Designing a nanobody against a Bacteroidota antibiotic biosynthesis monooxygenase

The chemical problem at this site is that greasy and polar groups sit side by side. The target, an antibiotic biosynthesis monooxygenase from Bacteroidota, presents a mostly helical surface where methionines lie between glutamates and amides, and covering the polar groups costs them their contact with water. All structures and outcomes here came from a prediction model, not from measurement.

Target sequence: MSLPKNNFYAVIFSSTKNDTLEGYAEMDEITMNLAKEQPGYLGYESVNHENKGIFISYWESMDAIENWRKNATHQMAKSNAKNWYKRYLSQICLVESSHLFEKE

Starting nanobody (VHH): EVQLVESGGGLVQAGGSLRLSCAASGSFSNLAYTGWYRQAPGKQRVVVASISKKGSTNYSNSVKGRFTISRDNAKNTVYLQMNSLKPEDTAVYYCWLLYKTGSEYWGQGTQVTVSS

Numbering is sequential along each chain, not an antibody scheme. At the start, the nanobody's Y33, Y37, V47, S50 and W96 surrounded target M76, while S52 and K54 faced target E22. Each round introduced mutations into the best nanobody so far, called the reference.

In round 1, the predicted outcome of Y33R in CDR1 was a loss of target engagement. The tyrosine had rested against target M27, M76 and N80, whereas the arginine variant could not be placed reliably. A flexible, charged chain is probably a poor substitute for a ring between methionines.

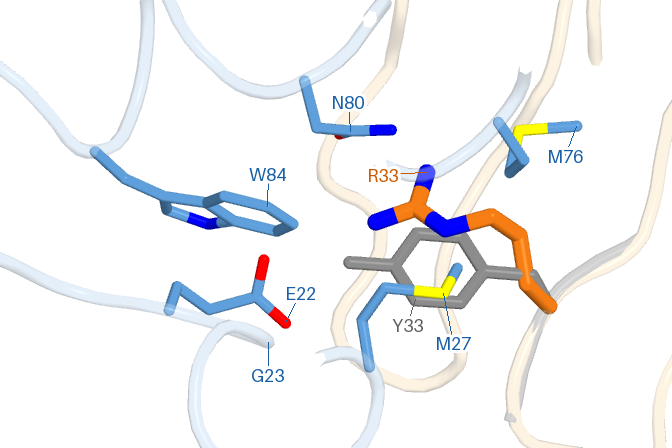
Y33R overlaid on the earlier pose near target M27, M76 and N80, with the old side chain gray, the new one orange and target residues blue. Throughout, dashed lines are the polar contacts of just the one model drawn; the discussion ignores those that don't recur across predictions.

Round 2 assessed S52R in CDR2, and the variant was predicted to bind about as strongly as the reference. Serine had hydrogen-bonded to target E22; arginine formed salt bridges with E22 and E26 and touched G23. However, the nanobody's K54 lost its contact with E22, and its N58 lost a hydrogen bond to target N80. Those losses, and the cost of stripping water from charges, may have cancelled the gain. The starting design remained the reference.

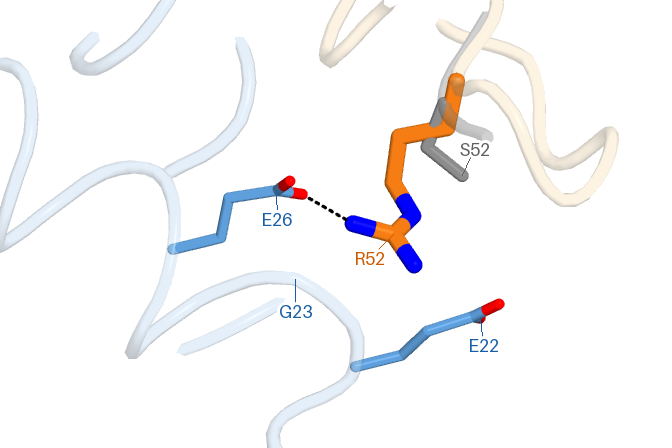
S52R beside target E22, G23 and E26.

By the model's reckoning, S52Y in round 3 made a stronger binder. In place of serine's hydrogen bond to target E22, the tyrosine lay along E22, G23 and E26 and hydrogen-bonded to E26. The nanobody's A32 also reached E26 and its K53 formed a salt bridge there, although Y33 drew away from target M76 and N80. Glycine has no side chain, which plausibly left room for the ring to lie flat. S52Y was carried forward.

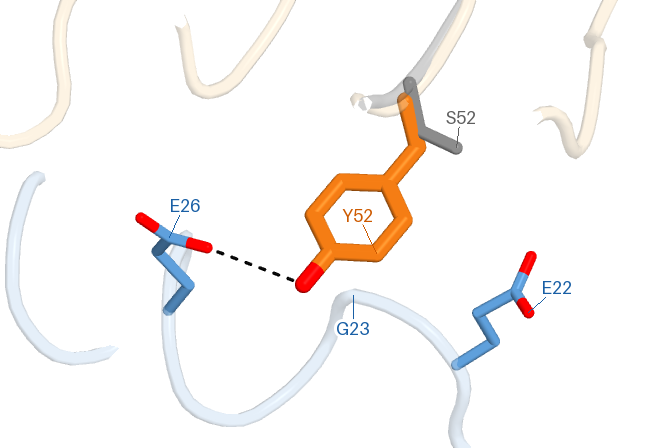
S52Y beside target E22, G23 and E26.

Round 4 tried K54N in CDR2, and the computed outcome was a large loss. The lysine had only grazed target E22, yet with asparagine the model found no dependable arrangement. So faint a contact does not explain the drop, though a positive charge near the glutamates may help without close contact.

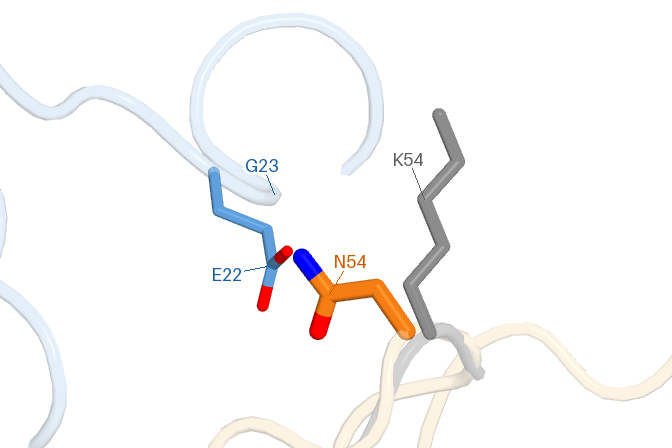
K54N overlaid on the earlier pose near target E22 and G23.

Round 5 combined Y52S with K54R, and predicted binding was weaker than the reference's. The nanobody gave up its ring against target E22, G23 and E26, and the complex became uncertain. Arginine kept the charge at position 54, but its effect could not be separated from undoing S52Y.

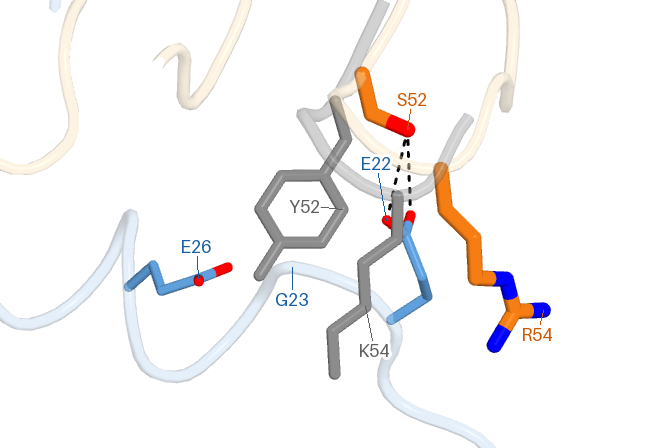
Y52S and K54R with target E22, G23 and E26.

The model rated round 6's variant, S56G in CDR2 with L98M in CDR3, a much weaker binder. S56 had hydrogen-bonded to target E22 through both backbone and side chain, and L98 had nestled against target M27, I30 and T73. No trustworthy pose remained. Glycine removes a hydroxyl and loosens the backbone, while methionine is more flexible than leucine, so either could have been responsible.

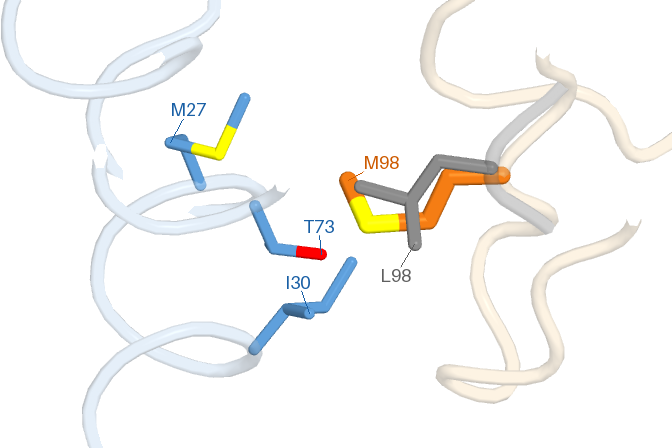
L98M beside target M27, I30 and T73.

In round 7, K54L brought a large predicted loss of engagement. Lysine's marginal contact with target E22 gave way to a complex the model could not settle on. Leucine, like asparagine, is shorter and uncharged, so the result again hinted that the charge or reach of lysine mattered.

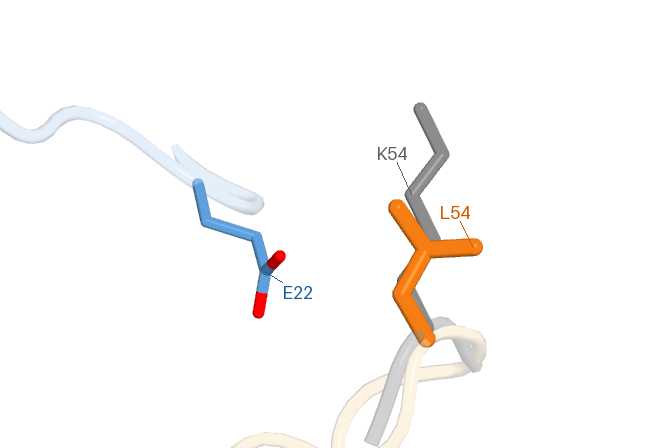
K54L overlaid on the earlier pose near target E22.

Round 8 paired Y52S with S56A, and the variant was expected to bind less strongly than the reference. The restored S52 hydrogen-bonded to target E22 but no longer covered G23 and E26, and A56 merely brushed E22 where serine had hydrogen-bonded. The nanobody's A32 also left E26, while its Y33 returned to target M76 and N80. The grip on the acidic patch seemed looser, but the share due to S56A was unresolved.

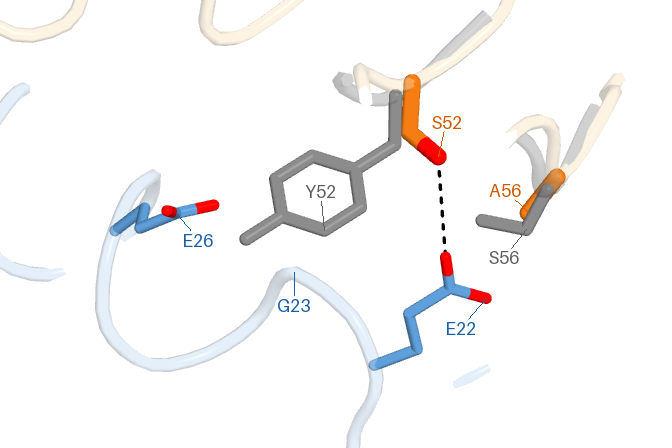
Y52S and S56A with target E22, G23 and E26.

According to the model, S50T in CDR2 made a weaker binder in round 9. Threonine touched target M76 just as serine had, and the nanobody's Y33 regained that methionine. But its Y37 and V47 lost M76, and its L98 lost target M27. The added methyl group probably crowded an already close fit.

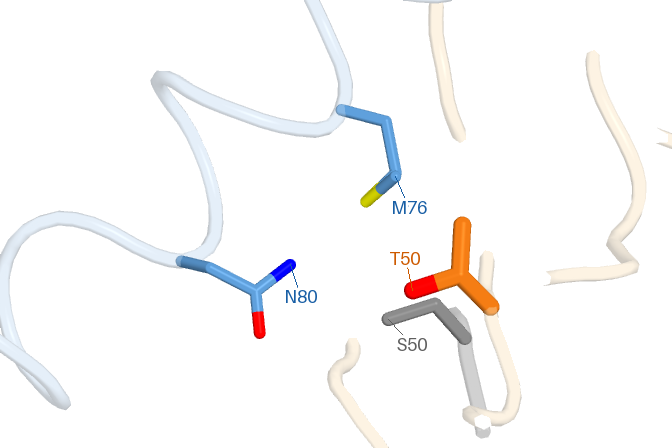
S50T beside target M76 and N80.

Round 10 brought Y33L together with Y52W, and the predicted outcome was a loss. Y33 had touched target M27 and hydrogen-bonded to the backbone of G23, while Y52 had hydrogen-bonded to target E26. The variant's position on the target was unclear. Both hydroxyls were gone and both shapes had changed, so neither mutation could be singled out.

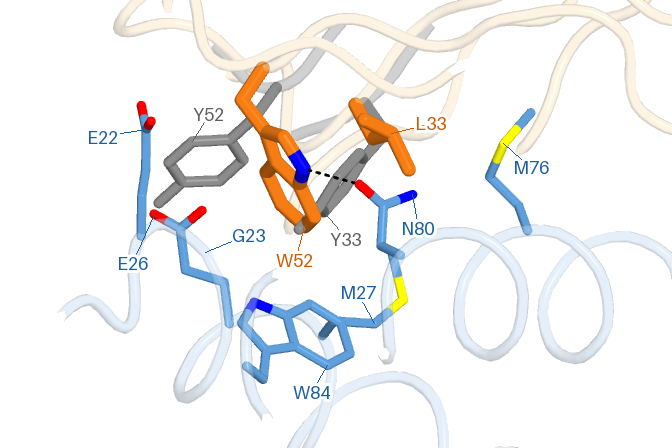
Y33L and Y52W with target E22, G23, E26, M27, M76, N80 and W84.

Round 11 assessed A32L in CDR1 with Y99F in CDR3, and modelled binding was stronger than the reference's. Leucine lay against target E26 as alanine had, and phenylalanine, like tyrosine, only skimmed target I30. The clearer changes were elsewhere. The nanobody's Y33 exchanged its hydrogen bond to target G23 for one to N80 and settled against M76 and N80, while its V47 lost M76 and its N58 lost a bond to the target's S79 backbone. Reseating Y33 may have helped, but neither mutation was tested alone. Both were kept.

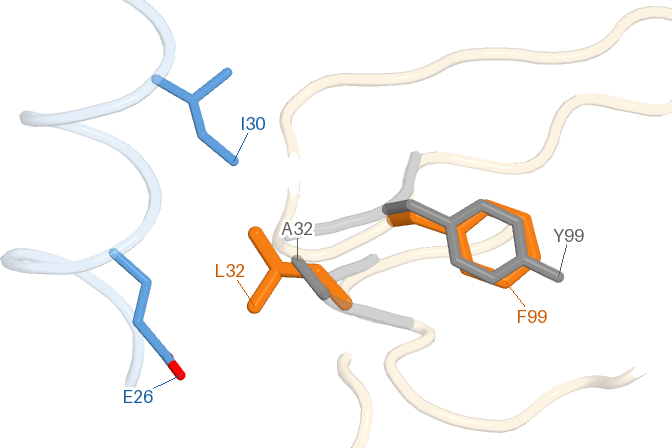
A32L and Y99F with target E26 and I30.

By the model's estimate, Y33K in round 12 gave a far weaker binder. Lysine still hydrogen-bonded to target N80 and reached the backbone of K78, but it gave up the ring's contacts with M27 and M76. The whole nanobody shifted, and its Y37 lost target A72 and M76. Together with Y33R, this suggested that polar contacts could not replace the ring's packing.

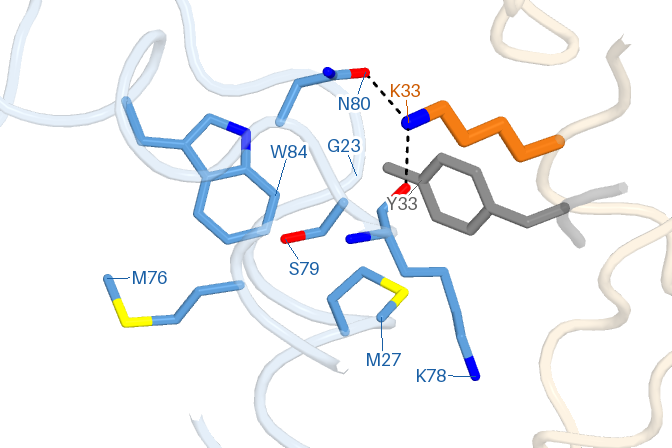
Y33K with target residues including M27, M76, K78 and N80.

In round 13, N58S in CDR2 produced essentially no change in predicted engagement. Asparagine had hydrogen-bonded to target N80 and N83, whereas serine bonded to the backbone of S79, and the nanobody's Y33 lost its bond to N80. This polar edge appeared to accept alternative hydrogen bonds. The reference kept N58.

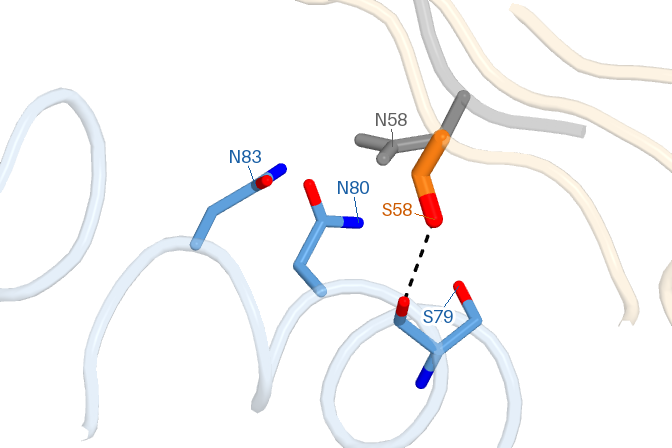
N58S beside target S79, N80 and N83.

Round 14 examined W96Y in CDR3, and the variant was predicted to bind far less strongly. Tryptophan had spanned target A72, T73 and M76; with tyrosine, no convincing complex emerged. The smaller ring probably could not cover the same stretch of helix.

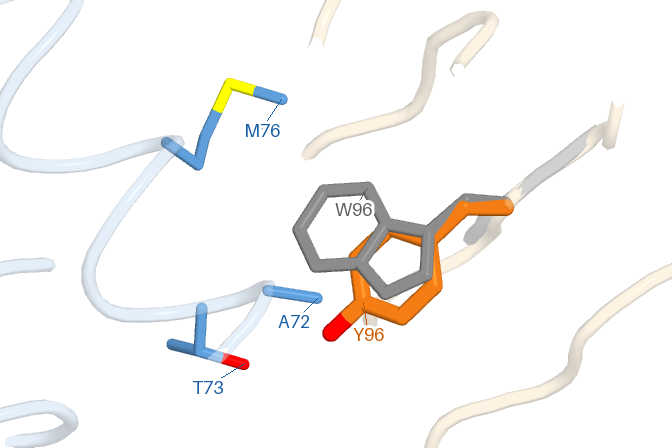
W96Y overlaid on the earlier pose near target A72, T73 and M76.

The model judged the T34V variant of round 15 a stronger binder. Neither residue at this CDR1 position made lasting contact with the target, so contacts offer no explanation. Valine has threonine's shape with a methyl replacing the hydroxyl, and it may have steadied the nanobody next to Y33. The variant became the reference.

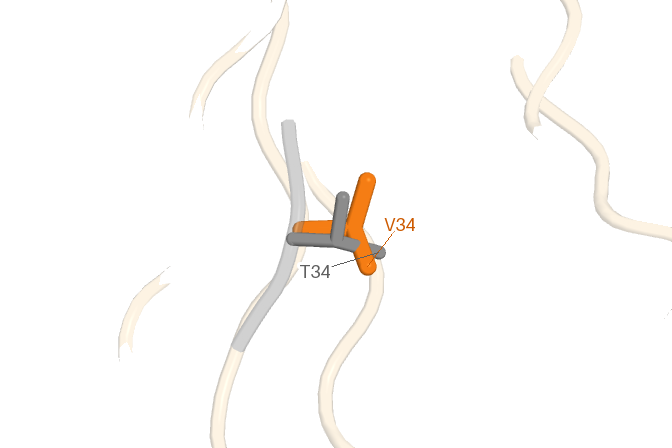
T34V, with no target residue close enough to draw.

In round 16, the computed outcome of F28L in CDR1 was little or no change. Neither side chain touched the target consistently, and leucine presumably preserved enough hydrophobic bulk for the loop. The reference retained F28.

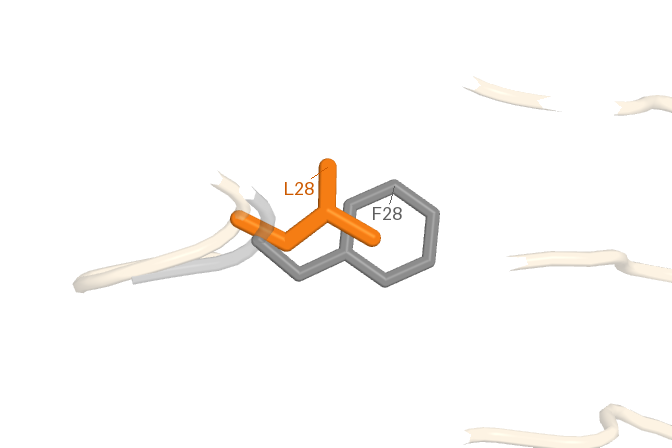
F28L, with no target residue close enough to draw.

Round 17 revisited K54N on the current reference, and predicted binding was weaker. This time asparagine hydrogen-bonded to target E22, which lysine had hardly reached. The penalty was smaller than in round 4, but the new bond apparently did not make up for losing the lysine, so K54 stayed.

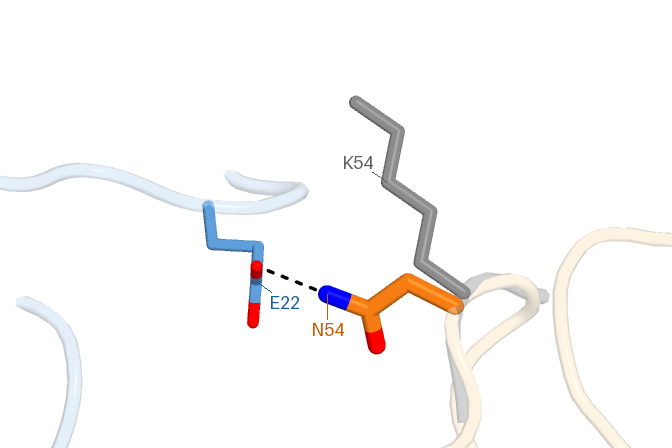
K54N beside target E22.

The best design overall was the one from round 15, carrying A32L, T34V, S52Y and Y99F. Its predicted binding was far better than the start's, and its interface was modelled with confidence.

Final nanobody: EVQLVESGGGLVQAGGSLRLSCAASGSFSNLLYVGWYRQAPGKQRVVVASIYKKGSTNYSNSVKGRFTISRDNAKNTVYLQMNSLKPEDTAVYYCWLLFKTGSEYWGQGTQVTVSS

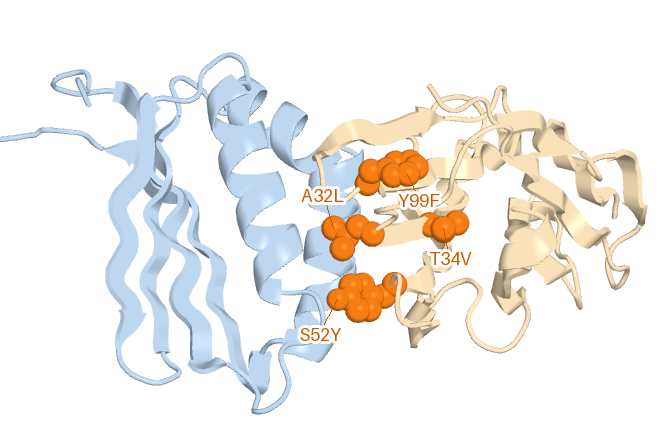
The final complex, with the target pale blue, the nanobody pale orange and side chains that differ from the start as orange spheres.

Around target M27, A72, T73 and M76, the predictions favor broad aromatic coverage from the nanobody: tyrosine at 33 and tryptophan at 96, with a small serine at 50. L98 adds contact with target M27. Framework residues complete this face, with Y37 and W106 against target A72 and the backbones of R45 and V47 bonded to target Q75, though these were never varied.

At target E22, G23 and E26, the predictions favor a nanobody tyrosine at 52, offering a flat ring and a hydroxyl, and a lysine at 54. K53 and S56 supply further polar contacts, but their separate worth was not established. Valine at 34 and the pairing of L32 with F99 are also favored, for less certain reasons, while positions 28 and 58 tolerated the substitutions tried. The changes to avoid, on these predictions, are a charged chain at 33, a smaller ring at 96, extra bulk at 50 and a neutral replacement at 54. A new salt bridge or hydrogen bond was not in itself enough to improve predicted binding.